# Fitting a helical minibinder to a DUF1330 protein

The site on this DUF1330 domain-containing protein from Streptomyces palmae posed a problem of mixed chemistry. Hydrophobic side chains from a helix and neighboring strands lay among charged residues and polar backbone groups. A binder had to cover the greasy surface without stranding polar atoms away from water.

Target sequence: MADLPPGAHPRRDRGLRPPGPLRDHPPHHHAPDRRREDLTVMSAYVIAEAELTGDPRVVADYSAKLVSTIEPHGGRYLVRGAPWQVLEGESKAFTGVIEFPTPQAARRWYESPAYQEILPLRARNTRGTIMIFEGVSAP

Starting binder, 71 residues: MYDTPRELLEATPDLDDLERAANELARSPRGAKFLSRLVFYLLGDAQGISPERRAAAIEIVIEAFDRAARR

A model of the two together, with the target as the first chain:
């Protein structure tokens, strides 16, 4: 164990065990599990912006099928539609925000067979971007 | 020109007026961009619009795009 976290306290472990070779190692604060960085799971957000370039009926078909593809991965829409008002600059016609429990869940959704099957309905009839963002710390 | 899709819909309660506005808008790149906003507004959770008016408005916009594409 090469690094020492700047830490509150290095106390703990001298577990009493059956007799055996004594290990003269100062107790470490709970550090054998390095995925401690996973203690706070950030939500992720798929943010899409698009202009219509094709048939709105095909895009409507996509929209109707979309929700069933995101729910199995824990996703839910937070924003879906046109801007209520554009305060500065120019926006795309559509903004969507889908919340997922993790960025990995969002990527699994995007790559899922169910989503990939309907993806052409959107991609052939819109132009824009779709991105995964990691959220900031939640309370 | 209106700032938002809701303002256009409120100003054109008569579907004939909406149709005329949509056909005019579809003739320019700026107006076509506004119609795209209207489409996504209607496809989203646009509150305060009856299902019948939503459906009619979508068809009006589709026809406006089709007419513009034939130019």
């Amino acid at each position: 164990m090469a690094d020492l976290p700047p830490g509150a306290h290095p106390r703990r472990d001298r577990g009493l065990r059956p007799p055996g070779p004594l290990r003269d190692h100062p107790p470490h604060h709970h550090a054998p599990d390095r995925r401690r960085e996973d203690l706070t799971v950030m939500s992720a957000y798929v943010i899409a912006e698009a202009e219509l370039t094709g048939d709105p009926r095909v895009v409507a078909d996509y929209s109707a099928k979309l929700v069933s593809t995101i729910e199995p991965h824990g996703g839910r829409y937070l924003v879906r539609g046109a801007p209520w008002q554009v305060l500065e600059g120019e926006s795309k016609a559509f903004t969507g925000v889908i919340e997922f429990p993790t960025p990995q869940a969002a990527r699994r959704w995007y790559e899922s067979p169910a989503y990939q099957e309907i993806l052409p309905l959107r991609a052939r009839n819109t132009r824009g971007t779709i991105m995964i963002f990691e959220g900031v710390s939640a309370p | 020109m209106y700032d938002t899709p809701r303002e256009l819909l409120e100003a054109t309660p008569d579907l004939d007026d909406l149709e005329r506005a949509a056909n005019e808008l579809a003739r320019s790149p700026r107006g076509a961009k506004f119609l795209s906003r209207l489409v996504f507004y209607l496809l989203g959770d646009a509150q305060g619009i009856s299902p019948e008016r939503r459906a009619a408005a979508i068809e009006i916009v589709i026809e406006a795009f089709d007419r513009a594409a034939r130019r």

In the starting model, binder helix 3 laid V39, F40 and L43 across a patch that included target L52, P56, V59, A60, A93 and F94. On helix 4, binder I62 rested against target P56 and R57. Salt bridges joined binder K33 to target E90 and binder E59 to target R57.

All structures and outcomes described here were computed from models of the interface, and none was measured.

## The rim around target P83 and W84

The first design combined T4→N + I49→L, both in binder loops. T4 had only grazed target W84, and I49 had no lasting contact with the target. Predicted affinity rose, and both substitutions were carried forward. N4 lay against W84 and hydrogen-bonded to its backbone, while L49 stayed out of contact. Binder D66 also replaced E59 as the partner of target R57. The asparagine amide offered a plausible explanation, but neither substitution was tested alone.

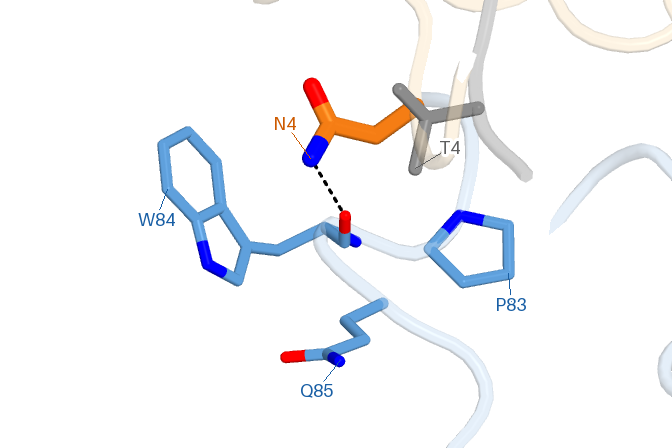
T4→N near target P83, W84 and Q85, with the old side chain in gray, the new one in orange and target residues in blue. Here and below, any dashes link polar atoms that lie close in one sampled model; only those that persist from model to model count as bonds in the text.

R37→I, on binder helix 3, replaced an arginine that touched target A93 and hydrogen-bonded to the backbone of P83. Predicted affinity was about the same, and the substitution was not kept. Isoleucine retained the A93 contact without the hydrogen bond, suggesting that this bond had contributed little.

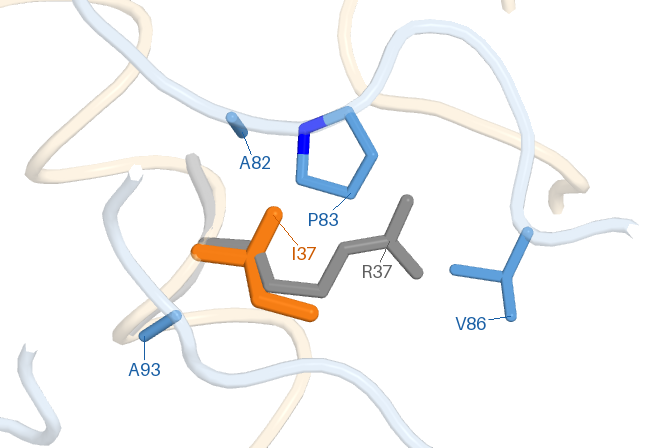
R37→I with target A82, P83, V86 and A93.

## Helix 3 and the hydrophobic patch

Binder F40 sat among target L52, V59, A93 and F94. With F40→H, predicted affinity fell below that of the best design so far. The complex could not be modelled with confidence, so no new contacts could be read. A polar imidazole was probably a poor match for these nonpolar neighbors.

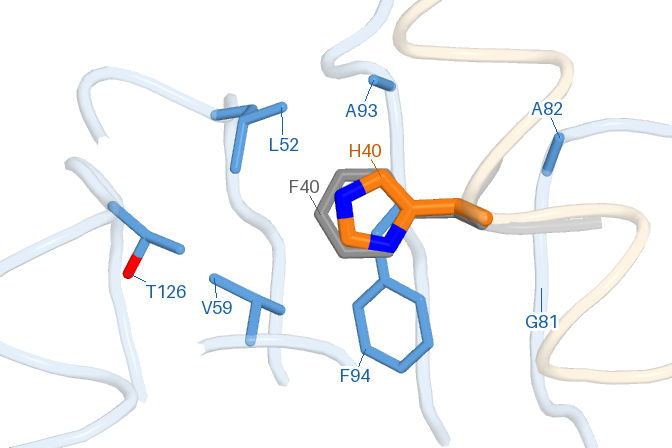
F40→H among target L52, V59, A93 and F94.

The next design paired S36→L on helix 3 with E63→I on helix 4. Binder S36 had brushed target L52 and A93, while binder E63 had no steady partner. Predicted affinity was lower. L36 did settle against L52, but I63 found no contact and binder R37 lost its hold on target A93. Added hydrophobic bulk may have disturbed the neighboring fit, though either substitution could have been responsible.

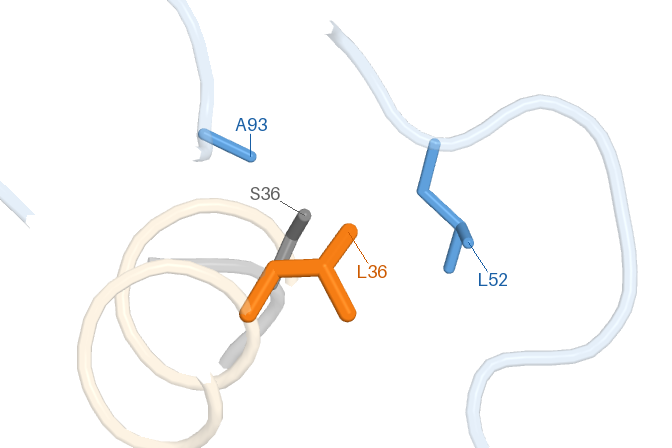
S36→L beside target L52 and A93.

D3→L + F40→V changed a binder loop residue at the edge of target W84, along with the phenylalanine in the patch. Predicted affinity held level, and neither substitution was retained. L3 only skimmed target W84 and Q85, while the binder shifted so that V40 met target L52, G81, A82, A93 and F94. Binder V39 and L43 gained contact with target P56, and R37 moved from target A93 to P83, but the D66 salt bridge to target R57 was lost. Repacking seemed to compensate for the smaller nonpolar side chain.

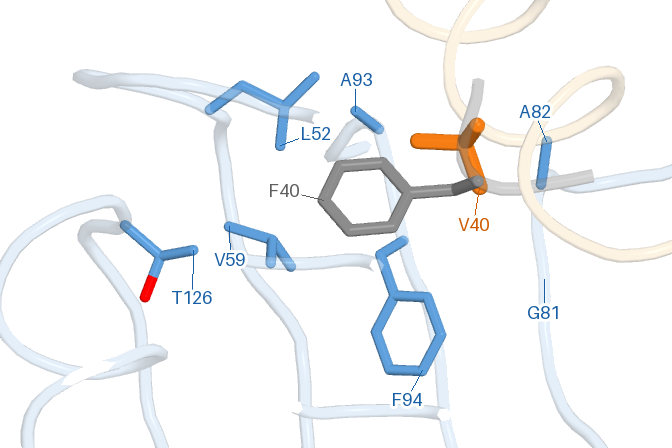
F40→V with target L52, G81, A82, A93 and F94.

F40→Y + E63→Q added a hydroxyl to the binder ring lying on target L52, V59, A93 and F94, and neutralized a glutamate that was then unpaired. Predicted affinity dropped, and the binder's placement became uncertain. Burying a hydroxyl could have been costly, as suspected for the polar histidine, but the effect of E63→Q could not be separated out.

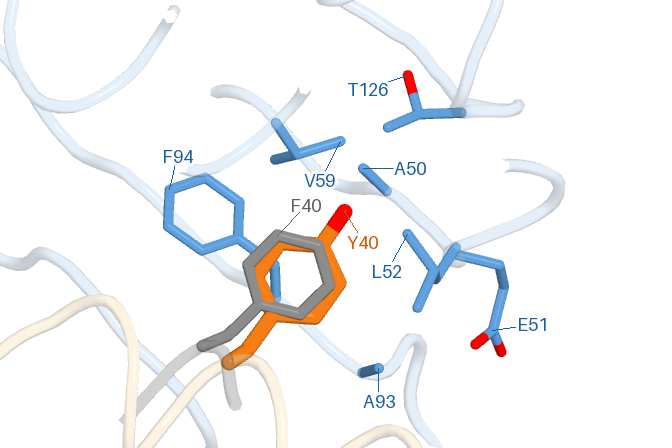
F40→Y near target E51, L52, V59, A93 and F94.

S36→E lengthened the small binder side chain that had made only glancing contact with target L52 and A93. Predicted affinity was much higher, and this became the best design so far. E36 lay along target E51, L52 and A93 and formed a hydrogen bond to the L52 backbone. Glutamate probably suited both demands of this spot, with methylene groups to cover the surface and a carboxylate to accept a bond from the backbone. The leucine tried earlier could offer only the covering.

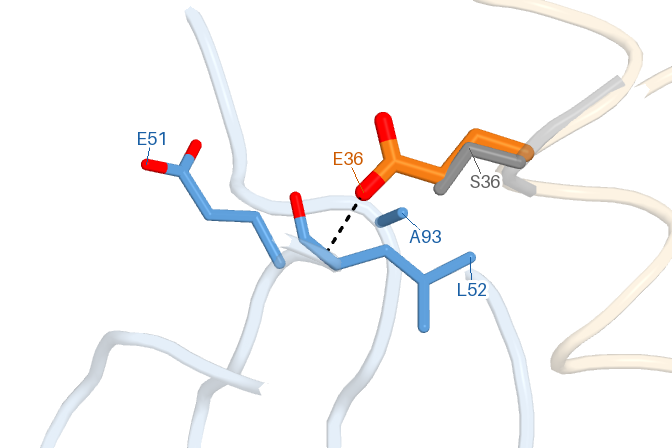
S36→E against target E51, L52 and A93.

## Around target L52 and R57

In this new background, binder E63 formed a salt bridge with target R57. E63→D left predicted affinity essentially unchanged and was not adopted. The shorter aspartate still reached R57, so the exact length of the acid appeared unimportant.

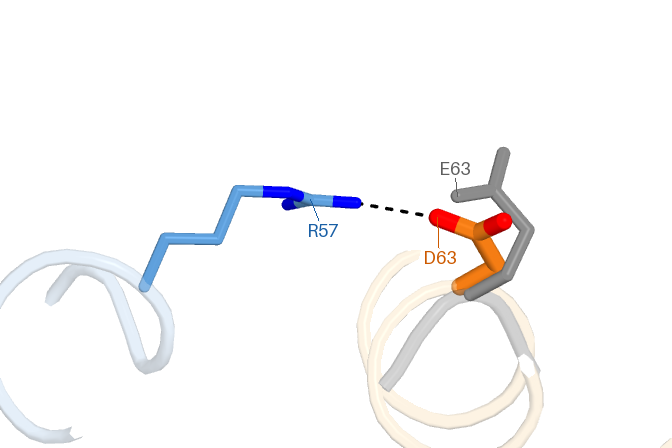
E63→D beside target R57.

D3→K + E36→W reversed the binder's charge at the fringe of target W84 and replaced the glutamate bonded to the target L52 backbone. Predicted affinity fell sharply, and no reliable binding arrangement emerged. Tryptophan could not accept a hydrogen bond as the carboxylate had, and its bulk may have crowded the site. The lysine might also have contributed.

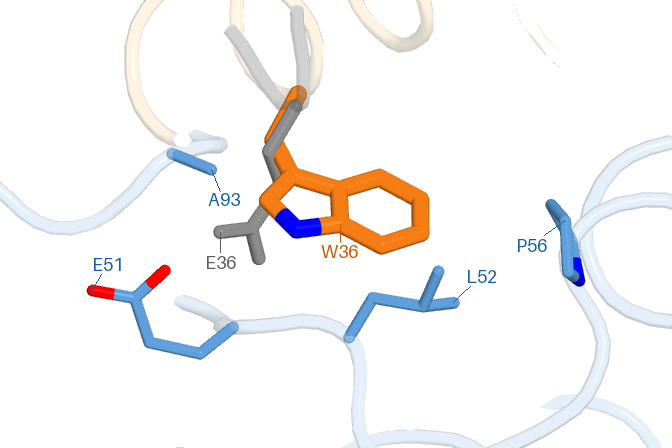
E36→W near target E51, L52, P56 and A93.

D66→E extended another helix 4 acid that paired with target R57. There was no real change in predicted affinity, so aspartate stayed. E66 kept the salt bridge and binder E59 gained one to the same arginine, but E66 also approached the negative charge of target D55. Attraction and repulsion may have cancelled.

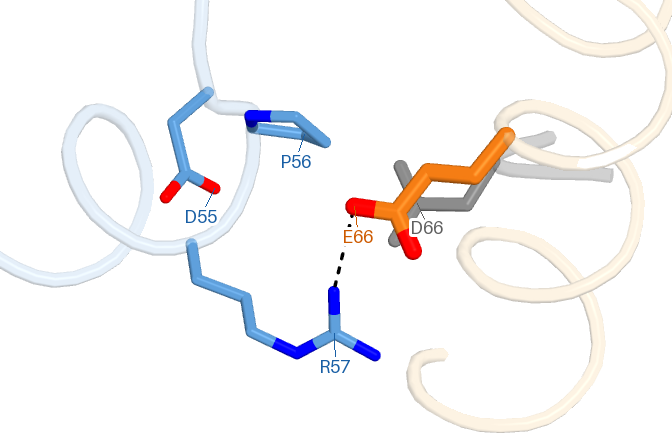
D66→E with target D55, P56 and R57.

Binder F65, also on helix 4, rested on target L52. The F65→V design had lower predicted affinity. Valine scarcely reached L52, and binder N4 lost its packing against target W84. The short, branched side chain probably left uncovered some of the surface that the ring had shielded.

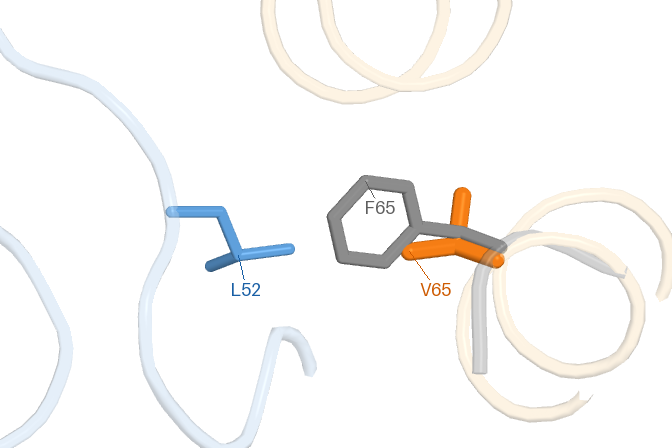
F65→V beside target L52, with the old binder laid onto the new pose.

## The borders of the patch

D45→R reversed the charge of a binder loop residue in light contact with target R80. Predicted affinity stayed where it was, and the substitution was set aside. R45 touched R80 just as lightly, while salt bridges appeared from binder K33 to target E90 and from binder E59 to target R57. Tolerance of either charge suggested a side chain facing mostly toward water.

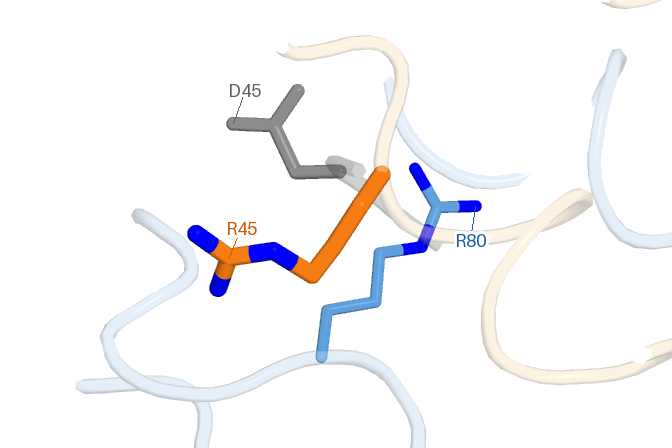
D45→R next to target R80.

Y41→W enlarged a helix 3 ring that skirted target G81 and A82. Predicted affinity was again similar, so tyrosine remained. W41 merely brushed A82, and elsewhere binder D66 drew near the like charge of target D55. The larger ring apparently found no additional surface to cover.

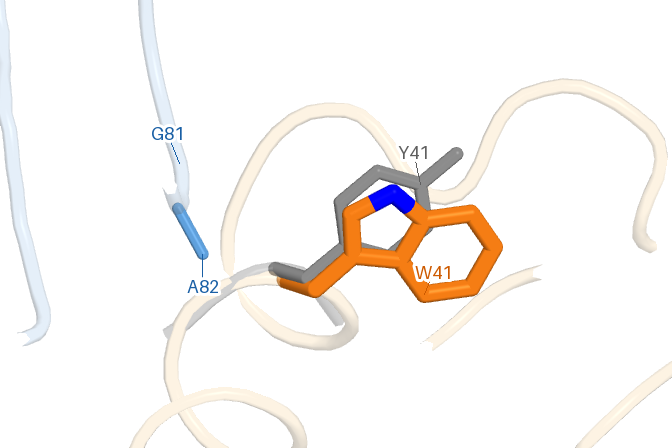
Y41→W near target G81 and A82.

F65→Y added a hydroxyl to the binder ring lying on target L52. Predicted affinity rose, making this the best design so far. Y65 kept the L52 contact and also reached target P56. Together with the valine result, this suggested that the position rewarded reach across the patch, helped by the way aromatic rings stack against proline. No hydrogen bond to the target was seen for the hydroxyl.

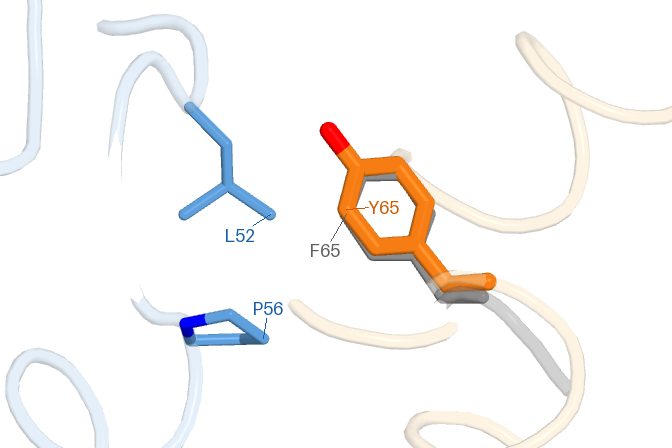
F65→Y against target L52 and P56.

L43→Y replaced a helix 3 leucine that nestled against target V59 and A60 while its backbone hydrogen-bonded to target S63. Predicted affinity was lower. Y43 touched target P56 and A60 and bonded to the P56 backbone, but the V59 and S63 contacts disappeared, as did the bridge from binder E63 to target R57. Binder N4 gained a bond to the target W84 backbone, and F40 reached target E51. These gains evidently did not offset the losses, perhaps because leucine fitted the target helix more closely.

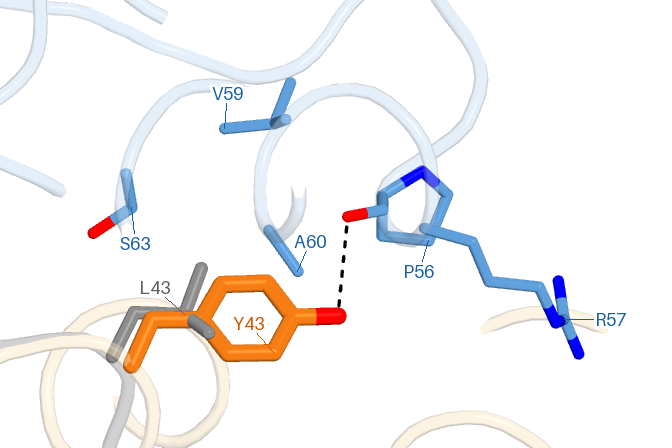
L43→Y with target P56, R57, V59, A60 and S63.

## Target A82 and the charged flanks

R37→E reversed the charge of a binder residue that now lay against target A82 and A93. Predicted affinity was higher, and the substitution was carried forward. E37 touched the same alanines. Elsewhere, binder P5 met target A82, and binder N4 and K33 hydrogen-bonded to the backbones of target W84 and S91, respectively. Since isoleucine had brought no gain in an earlier background, removing the positive charge was probably not the whole reason. The acid may have helped its neighbors settle, but its own contacts did not explain the result.

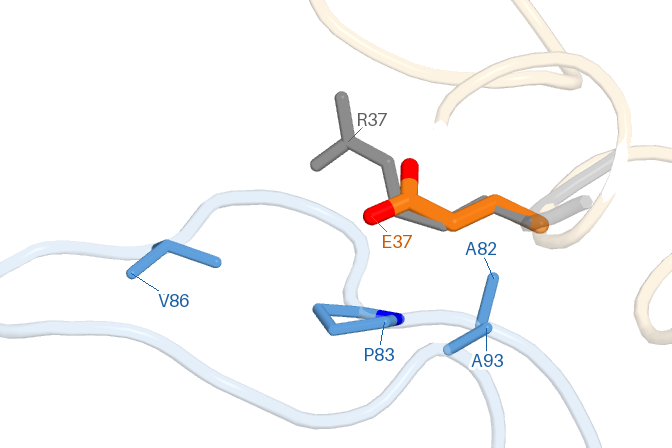
R37→E with target A82, P83, V86 and A93.

Y41→E put an acid in place of the binder ring that grazed target G81. Predicted affinity hardly moved, and the substitution was not kept. E41 hydrogen-bonded to the backbone of target A82, but that bond may only have replaced those the carboxylate would have made with water.

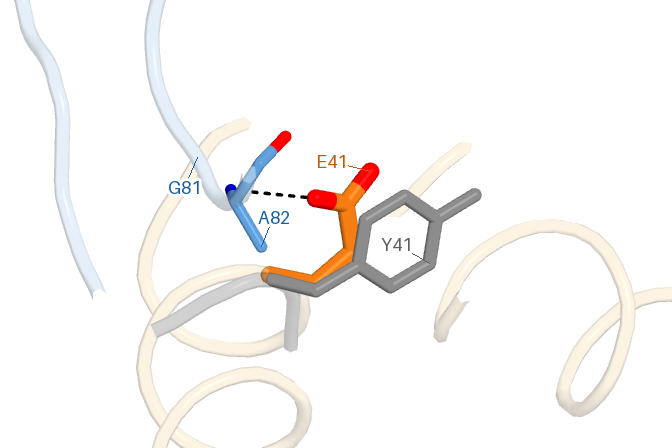
Y41→E beside target G81 and A82.

D66→E + R67→A altered a helix 4 partner of target R57 and an adjacent binder arginine with no stable target contact. Predicted affinity matched that of the best design so far, and neither substitution was taken up. As before, E66 paired with R57 while nearing target D55, and binder E59 gained a bridge to R57. A67 remained out of contact, so the same balance of charges probably applied.

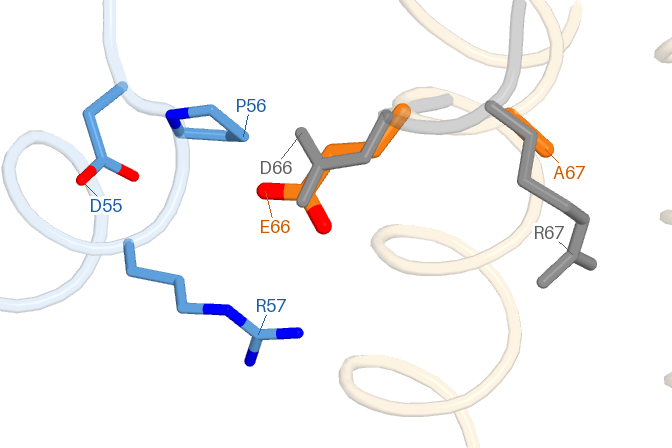
D66→E + R67→A with target D55, P56 and R57.

## The complete interface

The best design overall carried T4→N + S36→E + R37→E + I49→L + F65→Y. Its predicted affinity was far higher than that of the starting binder, and its interface was modelled with confidence.

Final sequence: MYDNPRELLEATPDLDDLERAANELARSPRGAKFLEELVFYLLGDAQGLSPERRAAAIEIVIEAYDRAARR

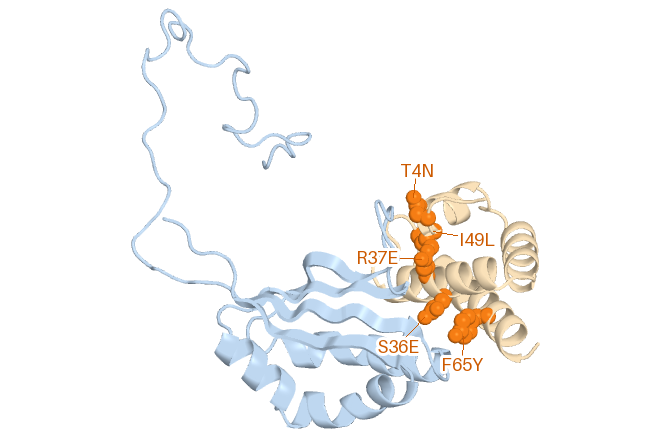
The whole final complex, with the target in pale blue, the binder in pale orange and side chains that differ from the start as orange spheres.

The predictions favored a nonpolar center, with binder F40 on target L52, A93 and F94, and binder L43 on target V59 and A60. On helix 4, binder I62 covered target P56 and R57, while position 65 did best with a tyrosine spanning target L52 and P56.

Around this center, the models favored polar groups that met target backbone. The clearest gain came from binder E36 at target L52. Binder N4 at target W84, K33 at S91 and the backbone of D45 at R80 added further hydrogen bonds, although their individual worth was not established. Glutamate was preferred at binder position 37, and acids of either length at 63 and 66 paired with target R57. Positions 41 and 45 tolerated very different side chains.

The predictions argued against shrinking binder position 65 to valine, enlarging 43 to tyrosine or placing a polar ring at 40. Hydrophobic replacements at 36 also fared poorly, though they were tested only in pairs. Extra hydrogen bonds or salt bridges did not reliably raise predicted affinity, and the favored designs kept the hydrophobic patch closely covered while satisfying the backbone at its edge.